Researcher: The target is a bacterial DUF2272 domain-containing protein: MSDFKSELVRAAQAEKARFGGRDETKEEVKPILTEYWIDGGGRNSRAAEREIRARTAWSAAFISFVVKTALKESESSAAFEFSASHSIYAGAAIRNQLNNVRFPAFYGFPPTGEGAVKPEVGDLIGVTRVKWIDDYADALGAARAGETYYSHFDVVIKNDGNTVETIGGNVSNTVGPKTFRLSNGLLPNLPFRYDSAGRVISGPFICVIKHLTG

The starting minibinder is: VDYANMSPEEQRQLHQRRQQKRQDNIRELQALIAAAGRPSKAYQIELRRLQTGDFSLDGFTKEELEDD

This is the structural model for those sequences.
Amino acid sequence: MSDFKSELVRAAQAEKARFGGRDETKEEVKPILTEYWIDGGGRNSRAAEREIRARTAWSAAFISFVVKTALKESESSAAFEFSASHSIYAGAAIRNQLNNVRFPAFYGFPPTGEGAVKPEVGDLIGVTRVKWIDDYADALGAARAGETYYSHFDVVIKNDGNTVETIGGNVSNTVGPKTFRLSNGLLPNLPFRYDSAGRVISGPFICVIKHLTG
Amino acid sequence: VDYANMSPEEQRQLHQRRQQKRQDNIRELQALIAAAGRPSKAYQIELRRLQTGDFSLDGFTKEELEDD
């Protein structure tokens, strides 16, 4: 039995290899996207087909898929709120932290500022994609209120003390990497970034989700 | 900050701050739509989502973006 964090990294790396850097519109990846929508995103076959045809954002379905795989392979009893929305499982993890939920479980921690935790290999790290959620305190308030919001979480696959590397879904329309420079081992304070239409592309880090066993 | 032991007043202040920022975003987008005179489909979709609070998906579909 492997631990959850090792199995999560393994699953994310395997999916990146399986996707092969292909754009989400390629016929070769449609069966893969179907798996993400069904097994990660909770869709049936017809609904998954509609999501793929509409090119609905699939990054949370991807994260849910690889987390589900890792929970199975590690035989972890931790509950994860599988969803096509990042804020749903991030909210669940934040509530677990607030309520001192018993190990093993997923817990949401501040990524920056007072009480910040360092990102570790096998964590999920997430940014906001809306202006009204700009730090952990906002994400916590949303979690308490049962509110959803646009966000984006990725799997940490590497940390050398100065840089973290991640794998996420729907990154440049593929399963792909990101890199972030650390500041004293912590995630950076990122600004909001906007597209030409004024929509938020990315924003500050709001949460580190950790699977903890005690 | 001790998030687990926040007072009810601290919780209310955080909630109010967040809701005010959301309302500011709505006003900002309404002003953009008004100034444009013929707003993009993406602006109209974003405004509808802000007003209804429906963020159950984490972004736009590409179809929604391409109809601008």
């Amino acid at each position: 039995m492997s631990d959850f964090k090792s199995e999560l990294v393994r699953a994310a790396q395997a999916e990146k290899a399986r996707f092969g850097g292909r754009d989400e519109t390629k016929e070769e990846v449609k069966p893969i996207l179907t798996e993400y929508w069904i097994d990660g995103g909770g869709r049936n076959s017809r609904a998954a087909e509609r999501e793929i045809r509409a090119r609905t954002a699939w990054s949370a379905a991807f994260i849910s898929f690889v987390v589900k795989t890792a929970l199975k392979e590690s035989e972890s009893s931790a509950a994860f709120e599988f969803s096509a929305s990042h804020s749903i499982y991030a909210g669940a993890a934040i509530r677990n932290q607030l309520n001192n939920v018993r190990f093993p479980a997923f817990y949401g921690f501040p990524p920056t500022g007072e009480g910040a935790v360092k990102p570790e290999v096998g964590d999920l790290i997430g940014v906001t994609r809306v202006k009204w959620i700009d730090d952990y305190a906002d994400a916590l308030g949303a979690a308490r209120a049962g509110e959803t919001y646009y966000s984006h979480f990725d799997v940490v696959i590497k940390n050398d003390g100065n840089t973290v590397e991640t794998i996420g879904g729907n990154v440049s329309n593929t399963v792909g990497p990101k890199t972030f420079r650390l500041s004293n081992g912590l995630l950076p304070n990122l600004p909001f970034r906007y597209d030409s239409a004024g929509r938020v592309i990315s924003g500050p880090f709001i949460c580190v989700i950790k699977h903890l066993t005690g | 900050v001790d998030y687990a032991n926040m007072s009810p007043e601290e919780q209310r202040q955080l909630h109010q701050r967040r809701q005010q920022k959301r309302q500011d975003n709505i006003r900002e987008l309404q002003a953009l739509i008004a100034a444009a005179g013929r707003p993009s489909k993406a602006y109209q979709i974003e405004l509808r989502r802000l007003q209804t609070g429906d963020f159950s998906l984490d972004g736009f579909t590409k179809e929604e973006l391409e109809d601008d």

Modeller: All structures and outcomes here are computed predictions, with no binding measurements behind them.

Researcher: With Tyr43Asp+Thr61Ser, does the binder become less sticky toward the target?

Modeller: No, it is predicted to be stickier, and becomes the reference for the next round. Binder position 43 trades packing and a backbone hydrogen bond at target Ala197 for a salt bridge with Arg199. Binder Ser61 still rests against target Ala54 and Thr56 but leaves Arg55. The charge pairing may help, though neither substitution is tested alone.

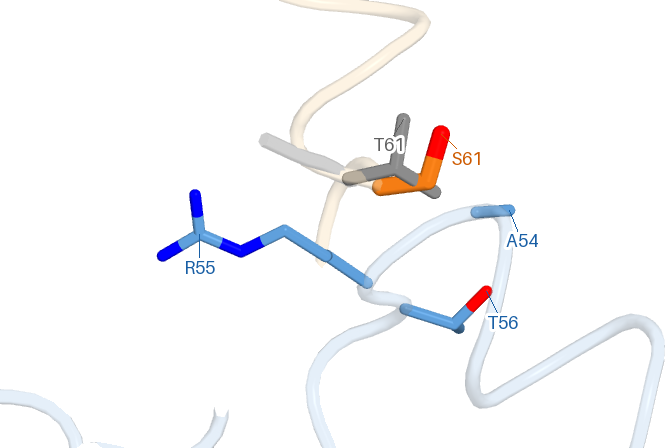
Thr61Ser beside target Ala54, Arg55 and Thr56, with the old side chain gray, the new one orange and target residues blue. Here and below, any dashes link polar atoms that lie close in one sampled model; some don't hold up in repeat predictions, and the text doesn't count them.

Researcher: What is the net effect of Glu46Asp+Arg49Lys?

Modeller: A net loss in predicted binding, so the pair is dropped. Binder Asp46 gains a hydrogen bond to target Tyr150, while Lys49 loses the one arginine makes there. The binder also shifts, and its Asp58 loses contact with target His86 and Arg129, which may be the real cost.

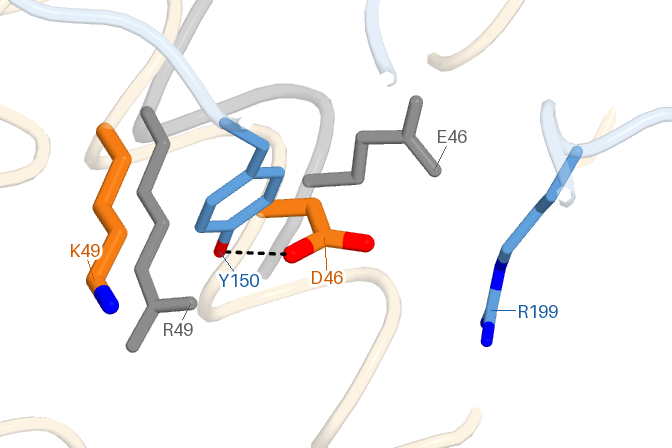
Glu46Asp+Arg49Lys with target Tyr150 and Arg199.

Researcher: What would you anticipate from Arg22Gln?

Modeller: A decline in modelled binding. Either side chain lies against target Trp132, so the local contacts don't explain it. Farther away, binder Tyr3 gains contact with target Pro110 but loses its backbone hydrogen bond to Arg144.

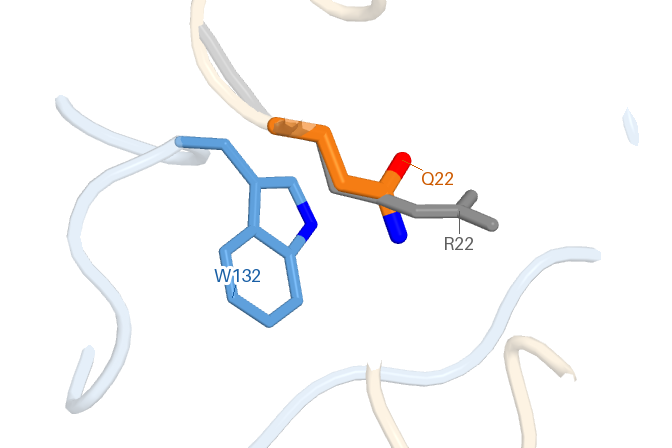
Arg22Gln with target Trp132.

Researcher: How does Gln11Asn+Asn25Leu affect recognition of the target?

Modeller: Predicted recognition suffers. Binder Asn11 still meets target Arg144, and Leu25 touches target Trp132 as well as Lys131. However, binder Arg18 comes away from target Trp132 and Ile133, and binder Tyr3 loses its backbone bond. Leucine may disturb the packing around the tryptophan, but the two effects aren't separated.

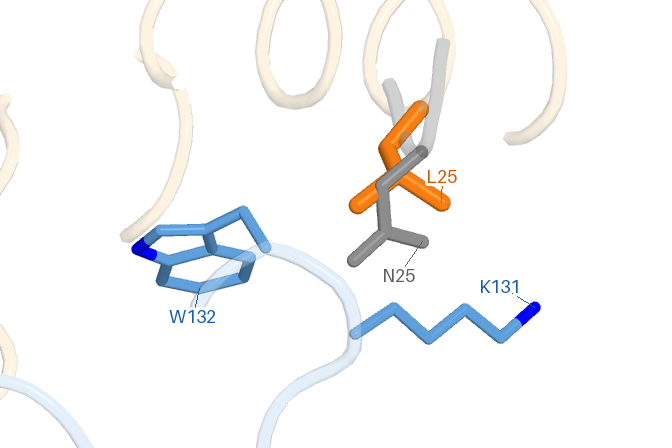
Asn25Leu with target Lys131 and Trp132.

Researcher: Does Tyr3Lys make the binder less sticky?

Modeller: Yes, less sticky in the prediction. The binder's tyrosine lies against target Tyr136, Ala137 and Leu140, with its backbone bonded to Arg144. Lysine only grazes Leu140 and Arg144. This largely nonpolar patch probably suits a ring better than a flexible, positively charged chain.

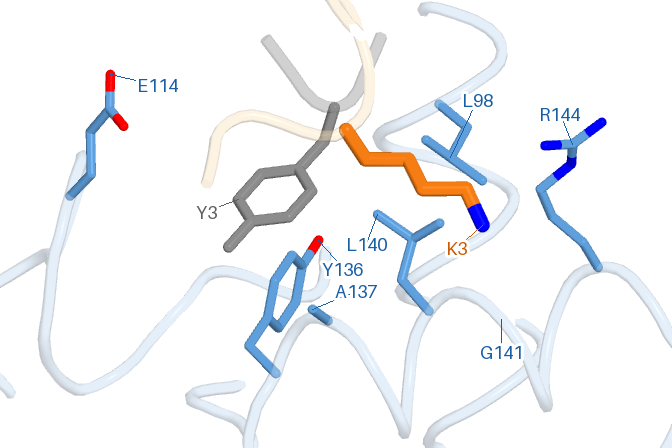
Tyr3Lys with target residues including Tyr136, Ala137, Leu140 and Arg144.

Researcher: What is the net effect of putting Leu57Ala into the reference?

Modeller: A computed loss in binding. Leucine in this binder loop sits against target Thr56, which alanine hardly reaches. The binder repositions, gaining hydrogen bonds to target Ala57 and Glu24 but losing contacts with Ala54. Leucine's bulk may help seat the loop.

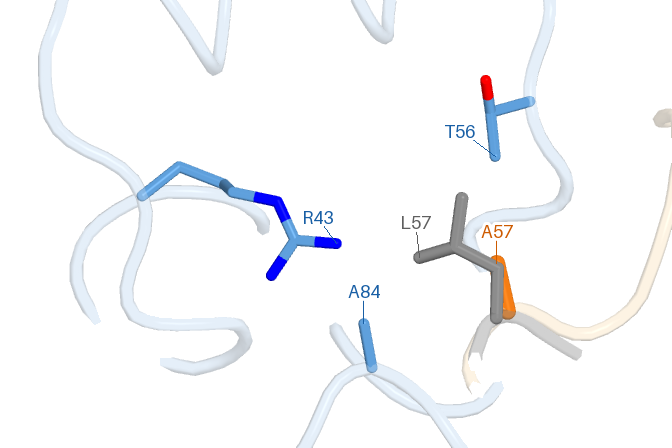
Leu57Ala with target Arg43, Thr56 and Ala84.

Researcher: What outcome would you expect from Leu32Lys?

Modeller: An improvement in predicted binding, making this the new reference. Leucine, in the binder's first helix, only brushes target Ala197, whereas lysine donates a hydrogen bond to its backbone. Binder Ser40 also gains one to target Arg199. These bonds apparently outweigh placing a positive charge near that arginine.

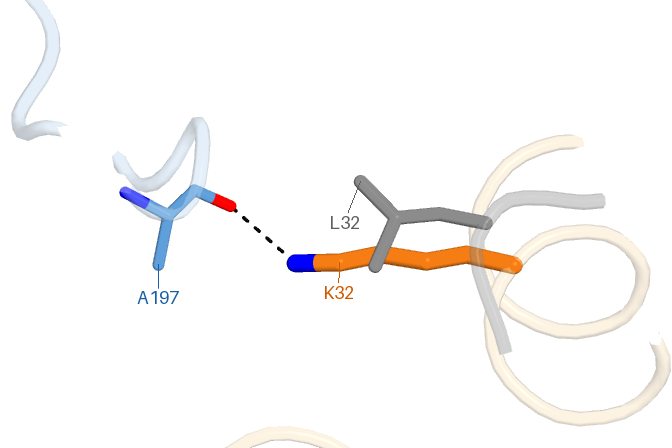
Leu32Lys with target Ala197.

Researcher: What does Gln11Glu+Phe55His do to recognition?

Modeller: It looks essentially the same in the model, so the reference stays. Binder Glu11 adds a salt bridge with target Arg144. Binder His55 keeps phenylalanine's contacts with target Trp132, Thr148, Tyr149 and Tyr150. Another flat ring seems acceptable there, although the substitutions could offset each other.

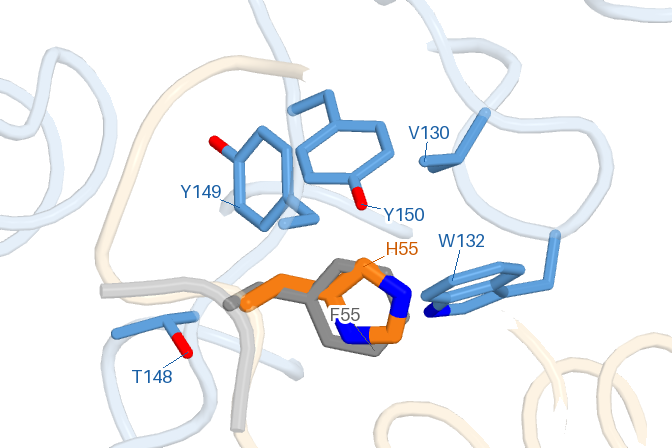
Phe55His with target Val130, Trp132, Thr148, Tyr149 and Tyr150.

Researcher: Is the binder less sticky with Phe60Leu?

Modeller: No, it is modelled as stickier, and the substitution joins the reference. Phenylalanine in the binder's loop leans on target Arg199, while leucine scarcely meets it or Tyr150. Binder Leu65 now settles against that arginine, and binder Ser40 loses its bond to it. The smaller residue may let its neighbours fit better.

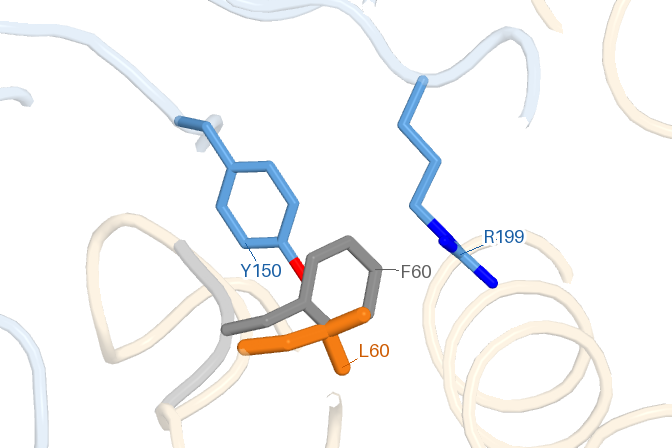
Phe60Leu with target Tyr150 and Arg199.

Researcher: What is the net result of Asn25Gln+Lys62Gln?

Modeller: No net effect on predicted binding, so neither is kept. Binder Gln25 reaches target Lys131 more fully than asparagine does. Binder Gln62 gives up lysine's salt bridge with target Glu24 and hydrogen bond to Asn173, but preserves the backbone bonds with Ala54 and Arg55.

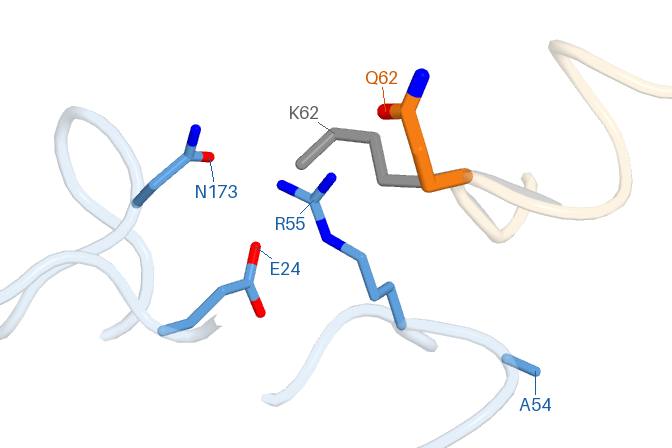
Lys62Gln with target Glu24, Ala54, Arg55 and Asn173.

Researcher: What would you anticipate from Lys62Gln alone?

Modeller: Essentially no change in computed binding. The same side-chain bonds disappear, while backbone pairing and packing against target Arg55 persist. Removing a positive charge beside that arginine may compensate for the lost salt bridge.

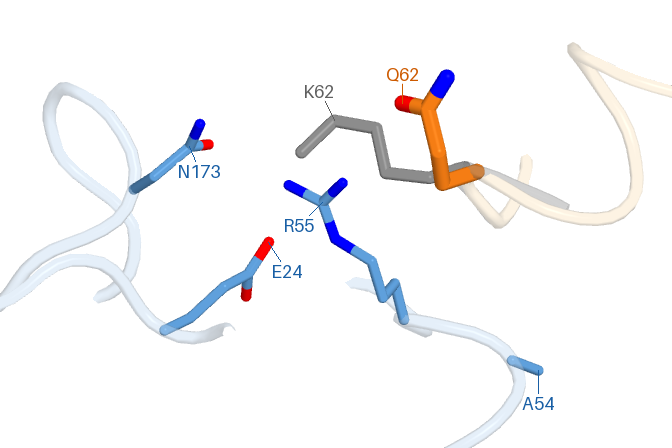
Lys62Gln alone, with target Glu24, Ala54, Arg55 and Asn173.

Researcher: How does recognition respond to Ser56Pro+Lys62Gln?

Modeller: It is predicted to stay much the same. Binder position 56 only skims the target near Ser85 with either residue, and binder Gln62 behaves as before. Binder Leu57 picks up target Trp37 and Ala84 without evident benefit.

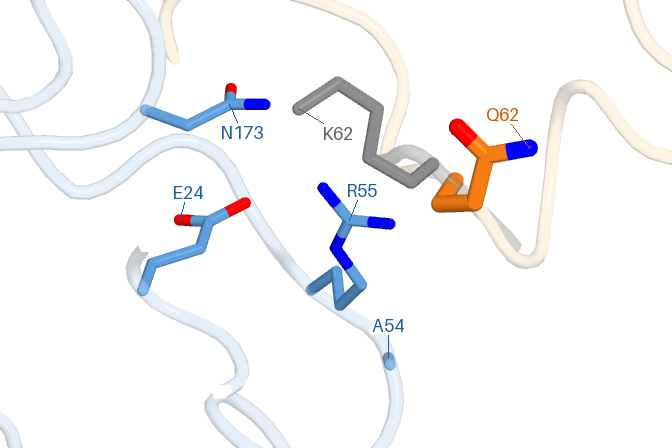
The Lys62Gln part of this pair, with target Glu24, Ala54, Arg55 and Asn173.

Researcher: With Lys21His, does the binder become less sticky?

Modeller: Yes, it is predicted to be far less sticky. Lysine in the binder's first helix lies along target Trp132 and forms salt bridges with Asp134 and Asp138. Histidine is shorter and mostly neutral, so it probably cannot serve this acidic patch. The variant has no reliable placement on the target, leaving its contacts unknown.

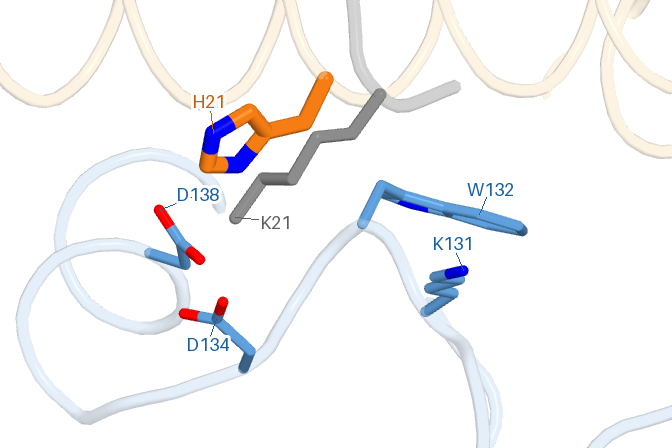
Lys21His with target Lys131, Trp132, Asp134 and Asp138.

Researcher: What is the net effect of Ser56Pro by itself?

Modeller: None on modelled binding. The binder's serine makes only glancing contact with target Ala84, Ser85 and Thr148, and proline just grazes Ser85. The loop seems to accommodate the more rigid residue without profiting from it.

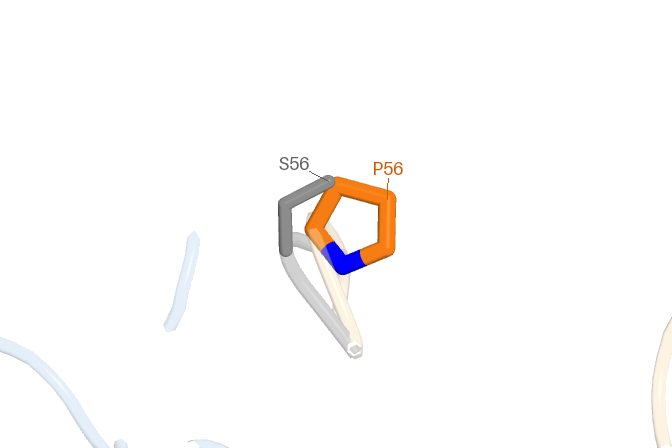
Ser56Pro, with no target residue close enough to be drawn.

Researcher: What would you expect from Asp58Glu?

Modeller: Essentially unchanged predicted binding. Both binder residues hydrogen-bond to the backbone of target His86 and Ser151, and use their own backbone to bond with Arg129. Glutamate adds a bond to target Ser85, but either length of acidic side chain appears adequate.

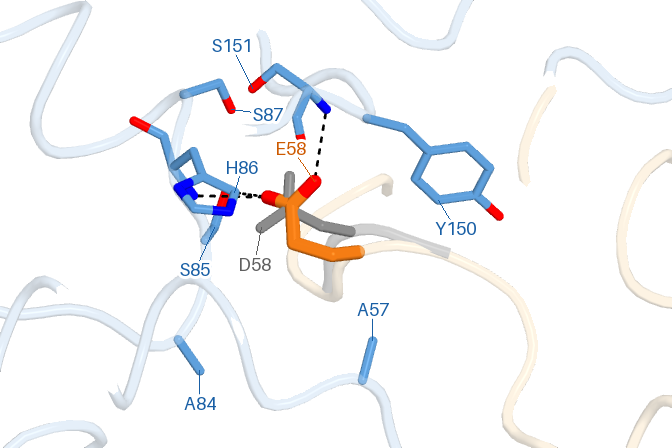
Asp58Glu with target residues including Ser85, His86 and Ser151.

Researcher: How well does the binder recognise the target with Gln19Ala?

Modeller: About as well as the reference, by prediction. The binder's glutamine hydrogen-bonds to target Glu147, while alanine makes no lasting contact. That bond seems dispensable, perhaps because binder Arg18 already pairs with the same glutamate.

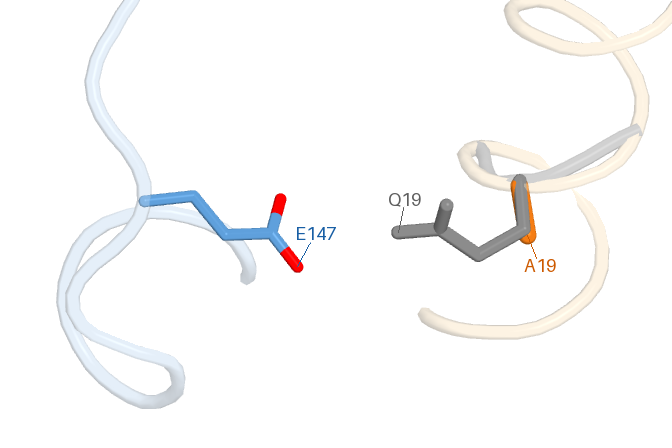
Gln19Ala with target Glu147.

Researcher: Does Phe55Asn+Glu63Asn leave the binder less sticky?

Modeller: Yes, much less sticky in the model. Binder Asn55 makes backbone bonds with target Tyr149 and Tyr150 but loses Trp132 and Thr148. Binder Asn63 stays against target Ala54 and adds a bond to Arg53's backbone. Elsewhere, binder Arg17 and Asp58 lose contacts. Since histidine seems tolerated at 55, losing the ring is a plausible cause, though the pairing leaves that unproven.

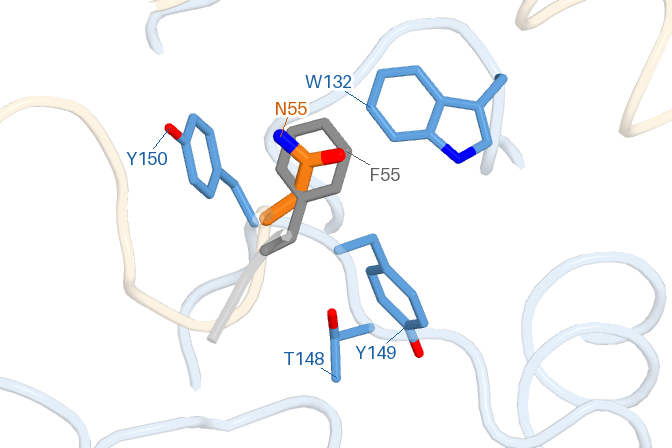
Phe55Asn with target Trp132, Thr148, Tyr149 and Tyr150.

Researcher: What is the net effect of Lys62Val?

Modeller: A large loss in predicted binding. Valine, in the binder's third helix, merely rests against target Ala54. The backbone bonds to target Ala54 and Arg55 vanish, along with the links to Glu24 and Asn173. Glutamine loses those last links harmlessly, so the likelier problem is that short, branched valine upsets the backbone pairing and the packing against Arg55.

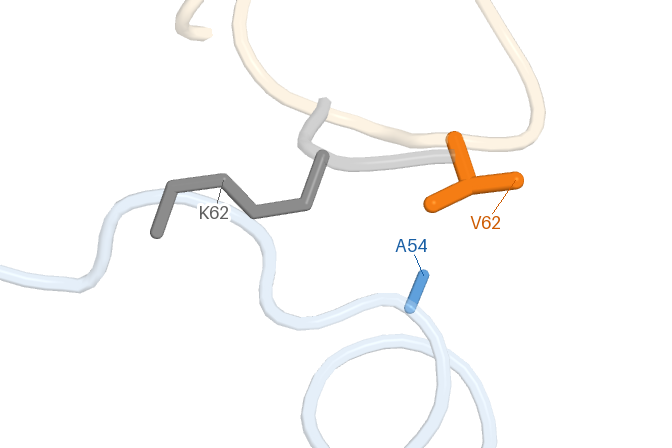
Lys62Val with target Ala54, the old binder laid onto the new pose.

Researcher: Which design comes out best overall?

Modeller: The one carrying Leu32Lys+Tyr43Asp+Phe60Leu+Thr61Ser, predicted to bind far better than the start, with a confidently modelled interface: VDYANMSPEEQRQLHQRRQQKRQDNIRELQAKIAAAGRPSKADQIELRRLQTGDFSLDGLSKEELEDD

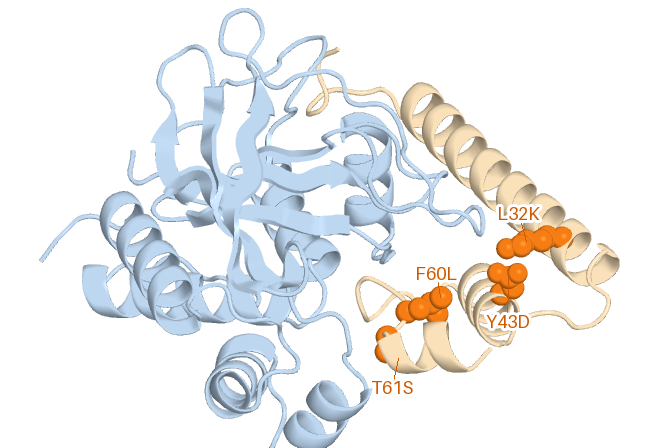
The whole final complex, with the target pale blue, the binder pale orange and side chains that differ from the start as orange spheres.

Researcher: What does this target want from a binder?

Modeller: The predictions favor long, positive side chains on the binder's first helix, facing target Trp132 and the acidic residues nearby. Binder Lys21 is the clearest case and Arg22 is preferred over glutamine, while Arg17 and Arg18 make salt bridges whose worth is untested. They also favor binder Tyr3 on the patch around target Leu140, probably a ring at binder position 55 against target Trp132 and Tyr150, and leucine's bulk at 57. Binder position 58 accepts either acidic residue, and 62 suits lysine or glutamine, which preserve the backbone pairing.

The predicted gains cluster around target Ala197 and Arg199, with lysine at binder position 32, leucine at 60, and aspartate at 43 accompanied by serine at 61. Binder positions 19 and 56 tolerate the changes tried. The predictions argue most strongly against histidine at 21, valine at 62 and Phe55Asn+Glu63Asn, and also against lysine at 3, alanine at 57, Glu46Asp+Arg49Lys and Gln11Asn+Asn25Leu.